Editing a nanobody against a PadR family regulator

The target was a PadR family transcriptional regulator from Thermoprotei, or possibly one domain of it: MPKRRPRIKAVERFKKKLTIGNLWIYIIKILTLENPLKAYDVKKRLLDLYGIKPATVTVYAVLYKMCREGLIETVRVGGETLYRPTKRGVEALNEARKIIRNIENILE

The starting binder was a nanobody (VHH) of 114 residues: QVQLVESGGGLVQVGGSLRLSCVVSGSSFSSRAVGWYRQAPGKRREMVADINFLGDTKYAGSVKGRFTISRDNAKKTSYLQMNNVKPEDTGVYYCRLGAPNAYWGQGTQVTVSS

Backbone model:
Amino acid sequence: MPKRRPRIKAVERFKKKLTIGNLWIYIIKILTLENPLKAYDVKKRLLDLYGIKPATVTVYAVLYKMCREGLIETVRVGGETLYRPTKRGVEALNEARKIIRNIENILE
Amino acid sequence: QVQLVESGGGLVQVGGSLRLSCVVSGSSFSSRAVGWYRQAPGKRREMVADINFLGDTKYAGSVKGRFTISRDNAKKTSYLQMNNVKPEDTGVYYCRLGAPNAYWGQGTQVTVSS
Repeated sequence: MPKRRPRIKAVERFKKKLTIGNLWIYIIKILTLENPLKAYDVKKRLLDLYGIKPATVTVYAVLYKMCREGLIETVRVGGETLYRPTKRGVEALNEARKIIRNIENILE
Repeated sequence: QVQLVESGGGLVQVGGSLRLSCVVSGSSFSSRAVGWYRQAPGKRREMVADINFLGDTKYAGSVKGRFTISRDNAKKTSYLQMNNVKPEDTGVYYCRLGAPNAYWGQGTQVTVSS
């Protein structure tokens, strides 16, 4: 059988923290491109665009927390709950981008 | 115009190896998921392997341990290394690039002969 490249645990942890541990970054980005969306559609976009495969319960928990933090807001359309980004959410995404750029510069 | 061009298909004997390539043009590549799918005659197209923007991979159970997906962001290219091929691996292999509406290549034929 083919030999697998050894995984570095610290790198695997880093990947998880950047994706599952910070889903809000990708969710706000998705919603700036296309809103409002149902929770199911947010989950589908995470997979289709980025190959991020969170559990369904995780997506709903993150959306709930993002709403409580004022990063996104709900919109009712035909009895369905949809989500769209807020001004505060877009600003948070911009701040995250600056932080990521600074980290990249440190790693040079 | 986004284009995905698969290559490397052909005739391979059972137990042999092939490497497929998918070259992407007209679109950003490094931030997108890339997948390989296959379709045998009379069957539905099925996922074979995918690789996300961080290099994390997932495989269909039927190919796990035999196939390896990789990507080279500088060349906007994904590779599918097929080892220890079996007759059930025969089919047309398609590359998929993640987008709101996914992009697909034209496909490349792989035929496993005994």

Residues are numbered sequentially along each chain, without an antibody numbering scheme. Every structure and binding effect described here was computed, and none was measured.

The site centred on the end of a target helix, D48, L49 and Y50, and the following loop through G51 to K53, with the helical residues K15, T19 and Y26 alongside. The nanobody's CDR2 lay against the loop and those neighbouring residues, while CDR1 and CDR3 met the helix end. Salt bridges joined binder D56 to target K15 and binder R96 to target D48. Each mutant was made from the best design so far and compared with it.

The first mutant was R32→K/F53→G. Binder R32, in CDR1, only grazed target L49, while F53, in CDR2, packed against target T19, Y26, Y50 and I52. The mutant ranked worse. It could not be placed on the target with confidence, so its contacts are unknown. Losing a whole aromatic ring seems a likelier cause than exchanging two positive residues, but the edits were not tested separately.

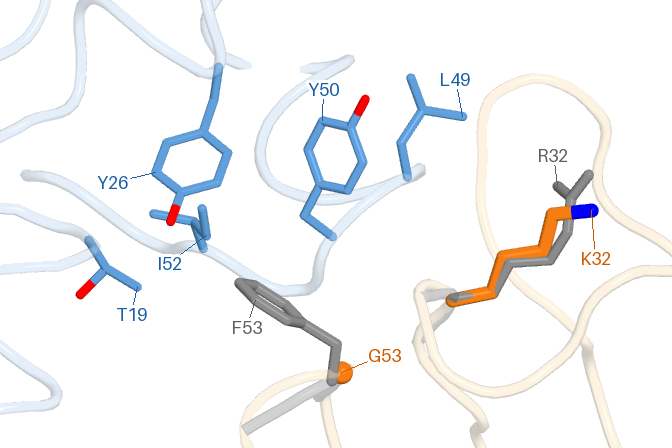
Binder edits R32→K/F53→G laid onto the earlier design's pose, with old side chains in gray, new ones in orange and target T19, Y26, L49, Y50 and I52 in blue. In every panel, a dashed line is a polar contact in that particular model; a bond that most other predictions lack is treated as absent in the text.

Next came D50→W/F53→H, which changed the same phenylalanine along with binder D50, a CDR2 residue in faint contact with target K53. This was a poorer predicted binder than the start, with no reliable pose. Histidine is smaller and more polar than phenylalanine and may have suited the target's tyrosines less well, though the bulky tryptophan could also have been responsible.

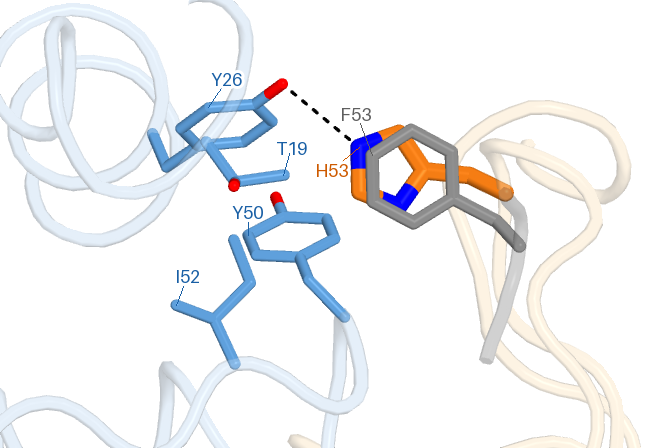
Binder edit F53→H with target T19, Y26, Y50 and I52.

S31→M/A99→Y enlarged two small binder residues. S31 in CDR1 brushed target L49 and Y50, and A99 in CDR3 brushed target D48 and L49. The modelled interaction got weaker, and the arrangement of the complex became uncertain. One or both side chains may have been too large for the space around the helix end.

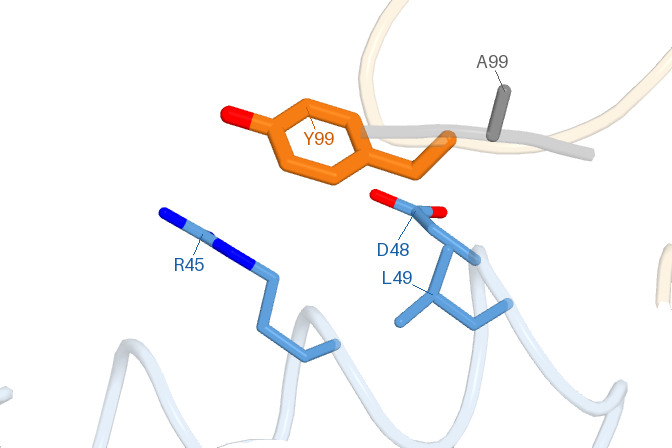
Binder edit A99→Y with target R45, D48 and L49.

L54→W replaced a CDR2 leucine that rested against target K15 and T19 and hydrogen bonded to K15 through its backbone. It ranked worse than the starting design. No dependable pose emerged, but a plausible reading is that the broad, rigid indole did not fit where the leucine had lain.

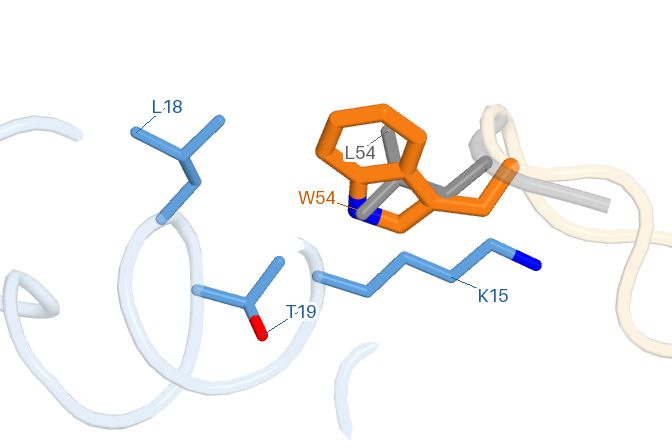
Binder edit L54→W with target K15, L18 and T19.

In CDR1, A33→K changed an alanine whose backbone hydrogen bonded to the backbone of target L49. The modelled interaction got stronger, and this became the best design so far. K33 kept that bond, added a hydrogen bond to the backbone of target L47 and packed against target D48. The last turn of a helix exposes carbonyl oxygens, and here it also carries an acidic side chain, so a long, positive lysine probably suited it well. K33 was carried forward.

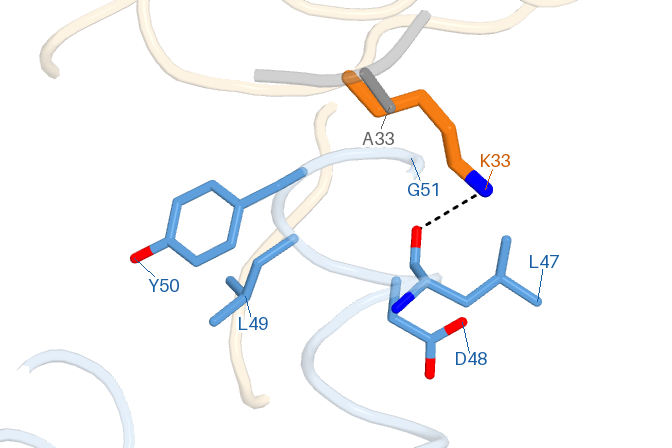
Binder edit A33→K with target L47, D48, L49, Y50 and G51.

On that background, S31→Y replaced the serine that lightly touched target L49 and Y50. The result was a poorer predicted binder. The new tyrosine did pack against target Y50, so the contacts do not explain the loss. An added contact does not by itself make a better design.

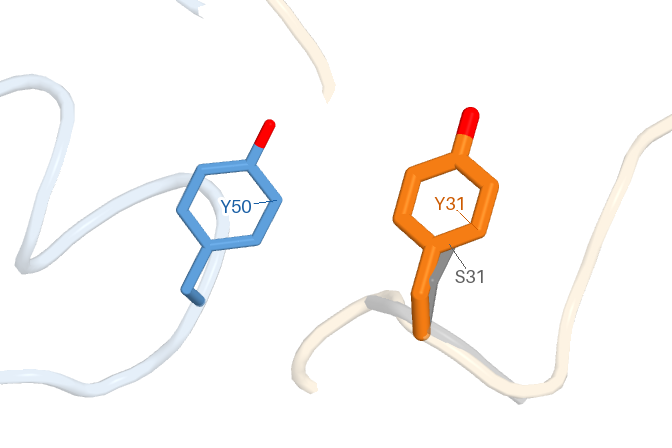
Binder edit S31→Y with target Y50.

F53→I/L54→Y altered adjacent CDR2 residues. In the best design so far, F53 lay against target Y26, Y50 and I52, and L54 met target K15 through both packing and a backbone hydrogen bond. This mutant ranked far worse and had no trustworthy pose. Removing the ring at position 53, adding one at 54, or both may have spoiled the fit of the loop.

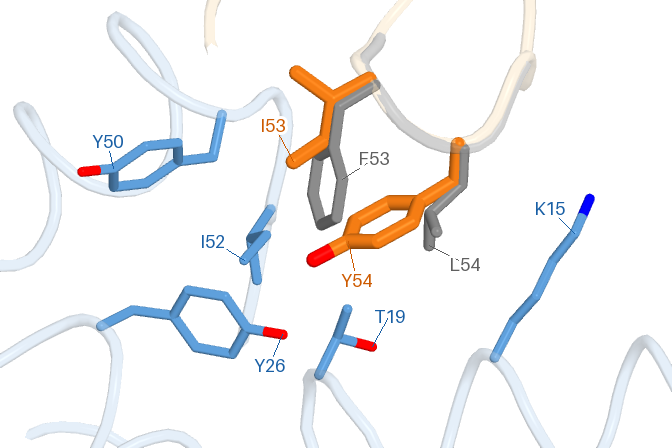
Binder edits F53→I/L54→Y laid onto the earlier design's pose, with target K15, T19, Y26, Y50 and I52.

N52→S/G98→S put a serine into each of CDR2 and CDR3. Binder N52 hydrogen bonded to the backbone of target G51, while G98 made only glancing contact with target D48 and L49. The modelled interaction became much weaker, leaving the binder's position unresolved. Serine may be too short to make the asparagine's bond, although the effect of the edit at position 98 cannot be separated out.

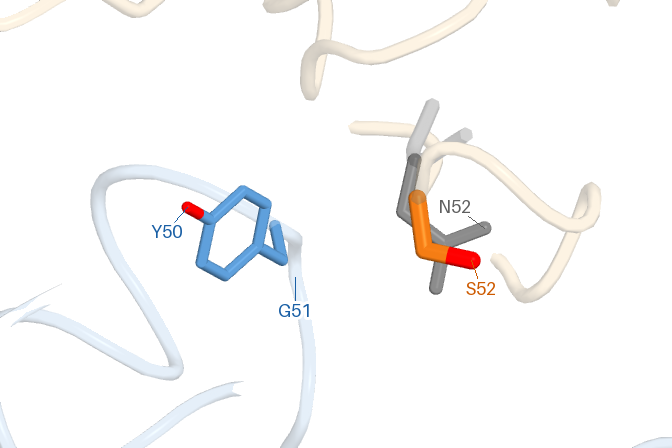
Binder edit N52→S with target Y50 and G51.

G98→A/P100→L lay entirely within CDR3, where G98 skimmed target D48 and L49 and P100 now scarcely reached target E34 and L49. The mutant ranked better, and both edits joined K33 in the best design so far. A98 packed against target L49, and L100 against target L33.

The rest of the interface shifted too. Binder K33 gained a hydrogen bond to the backbone of target D48, binder N52 gained one to the backbone of target Y50, and binder R96 recovered the salt bridge to D48 seen at the start. K33 lost its backbone bond to target L49, F53 lost contact with target I52, and binder K58 was no longer close to the like charge of target K53. Nonpolar packing on the two target leucines probably helped, as might the removal of proline's backbone constraint, but neither edit can be credited alone.

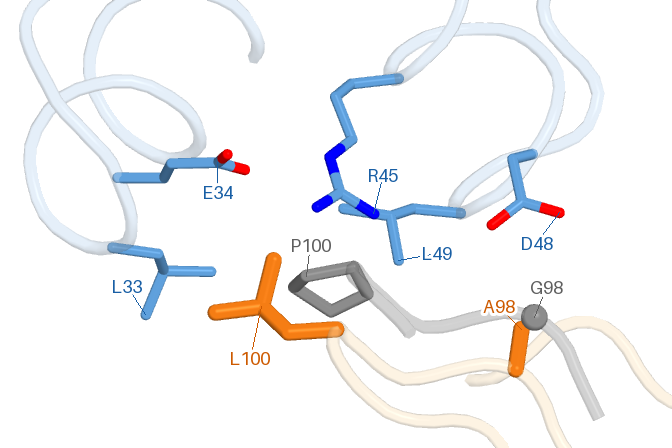
Binder edits G98→A/P100→L with target L33, E34, R45, D48 and L49.

N52→R replaced the asparagine that now hydrogen bonded to the backbone of target Y50 and G51. It gave a far poorer predicted binder, for which no convincing complex was found. Together with the earlier serine mutant, this suggests that the position needs a compact amide of just the length to meet the target's main chain.

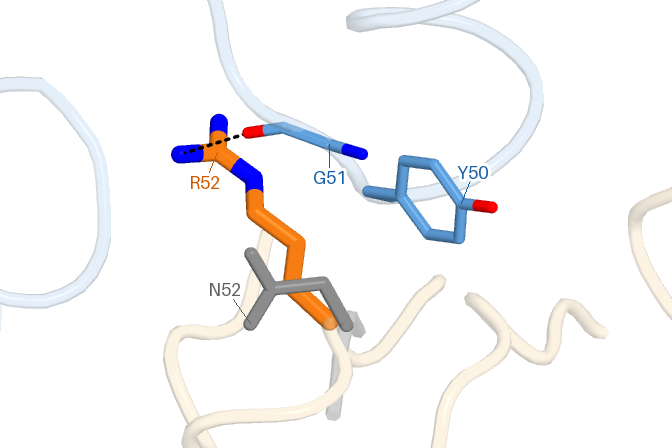
Binder edit N52→R with target Y50 and G51.

L54→Y was then made alone, at the leucine that packed against target K15 and bonded to it through the backbone. The mutant ranked far worse, and its placement was unreliable. Tyrosine here was therefore damaging even with F53 intact. Since tryptophan had also lost ground, the spot beside K15 seems poorly suited to large aromatic side chains.

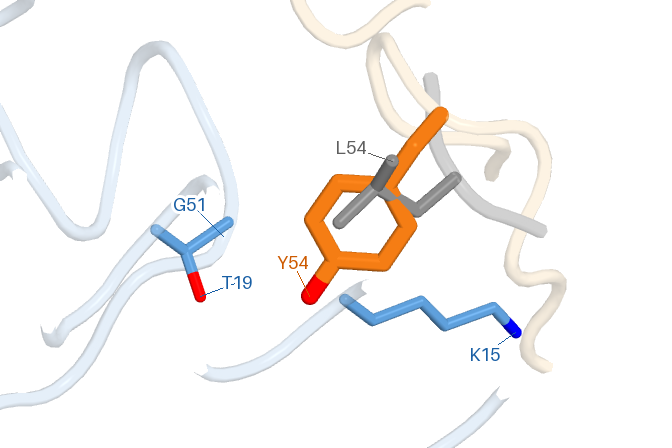
Binder edit L54→Y with target K15, T19 and G51.

T57→S removed a methyl group from a CDR2 residue in marginal contact with target R4. The ranking was essentially unchanged, and the edit was not kept. S57 made no lasting contact with the target, consistent with a peripheral position where that methyl mattered little.

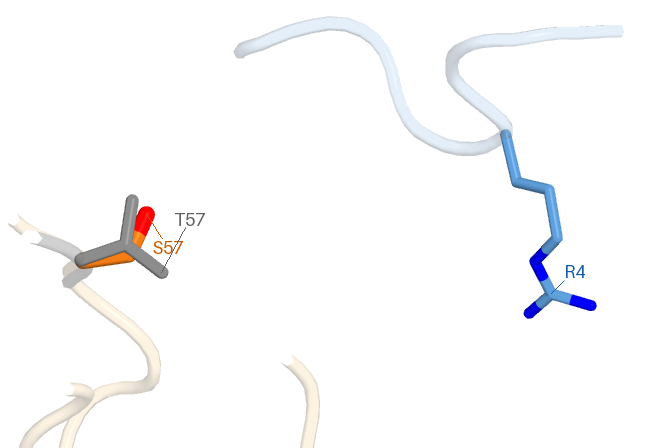
Binder edit T57→S with target R4.

A99→L enlarged the CDR3 alanine that just reached target D48 and L49. The modelled interaction got much weaker, with no pose firm enough to read contacts from. The earlier mutant with tyrosine here had also ranked worse, albeit with a second edit, so there may be little room at position 99. Leucine had been accommodated at position 100, but adjacent side chains in a loop can face very different surroundings.

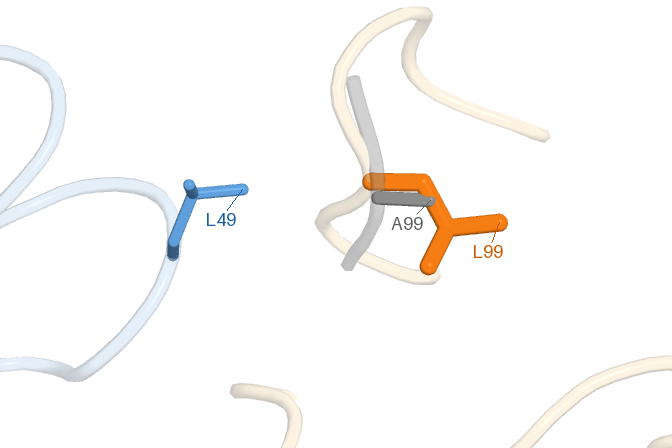
Binder edit A99→L with target L49.

D56→Y/R96→H replaced two charged binder residues. D56 formed salt bridges with target R7 and K15 while sitting near the like charge of target E12, and R96 paired with target D48. This mutant ranked worse. Y56 hydrogen bonded to E12 and packed against K15, whereas H96 had no consistent partner. The tyrosine's new contacts apparently did not make up for the lost salt bridges, though the cost cannot be divided between the edits.

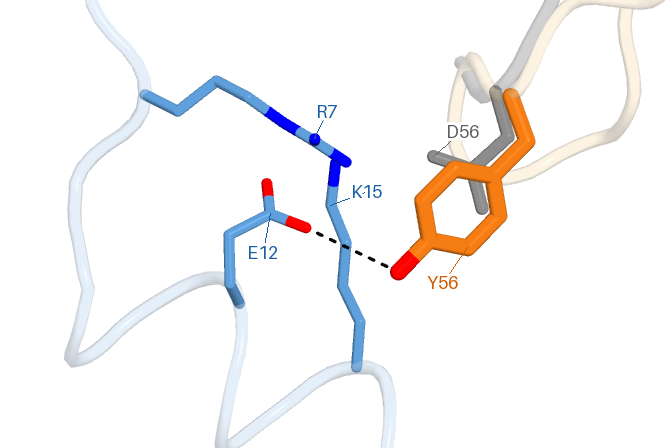
Binder edit D56→Y with target R7, E12 and K15.

F53→L changed only the phenylalanine, which at this stage sat against target Y26 and Y50. The mutant was a much poorer predicted binder and could not be positioned reliably. Leucine is also hydrophobic, so that property alone seems insufficient. A flat, nonpolar ring probably fits the two tyrosines best, which agrees with the double mutants that carried glycine, histidine or isoleucine here.

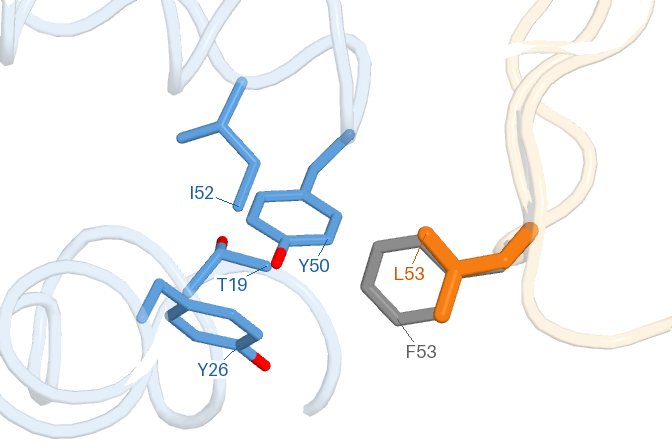
Binder edit F53→L laid onto the earlier design's pose, with target T19, Y26, Y50 and I52.

K58→N replaced a CDR2 lysine that had touched target K53 at the start but no longer held any stable contact. The modelled interaction got stronger, and the edit was kept. N58 hydrogen bonded to target K53, and over in CDR3, L100 added packing against target E34. A neutral amide can accept a hydrogen bond from lysine, which likely made it a better neighbour than another positive charge.

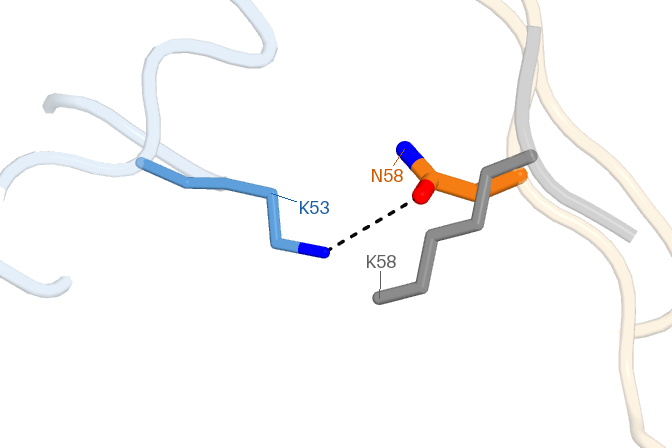
Binder edit K58→N with target K53.

The best design overall carried A33→K/K58→N/G98→A/P100→L. It ranked far better than the start, and its interface was predicted with confidence.

Its sequence was: QVQLVESGGGLVQVGGSLRLSCVVSGSSFSSRKVGWYRQAPGKRREMVADINFLGDTNYAGSVKGRFTISRDNAKKTSYLQMNNVKPEDTGVYYCRLAALNAYWGQGTQVTVSS

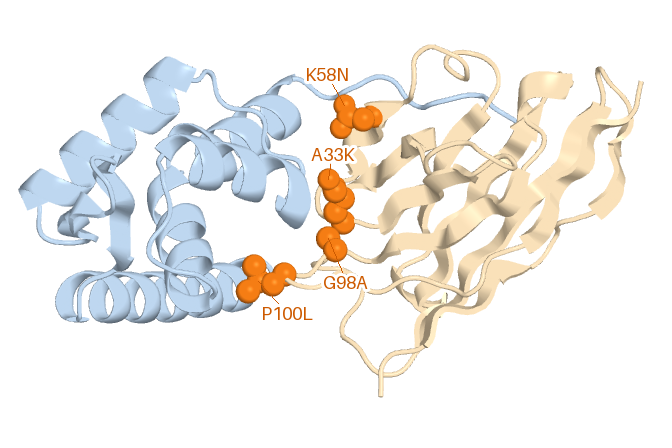
The whole final complex, with the target in pale blue, the binder in pale orange and the side chains that differ from the start as orange spheres.

Against this target, the predictions favor a closely fitted CDR2: asparagine at binder position 52 to bond with the backbone of target Y50 and G51, phenylalanine at 53 against target Y26 and Y50, and leucine at 54 against target K15. Around that core they favor complementary polar groups, with binder K33 at the helix end by target L47 and D48, binder R96 paired with target D48, binder D56 with target K15, and a neutral N58 facing target K53. In CDR3 they favor A98 and L100 taken together, lying against target L49, L33 and E34.

The predictions argue against replacing binder N52 or F53, putting large aromatics at 54, adding bulk at 31 or 99, and giving up the charges at 56 and 96 together. The predicted gains came from leaving the CDR2 core intact and giving lightly engaged positions nearby a side chain suited to the target surface they faced.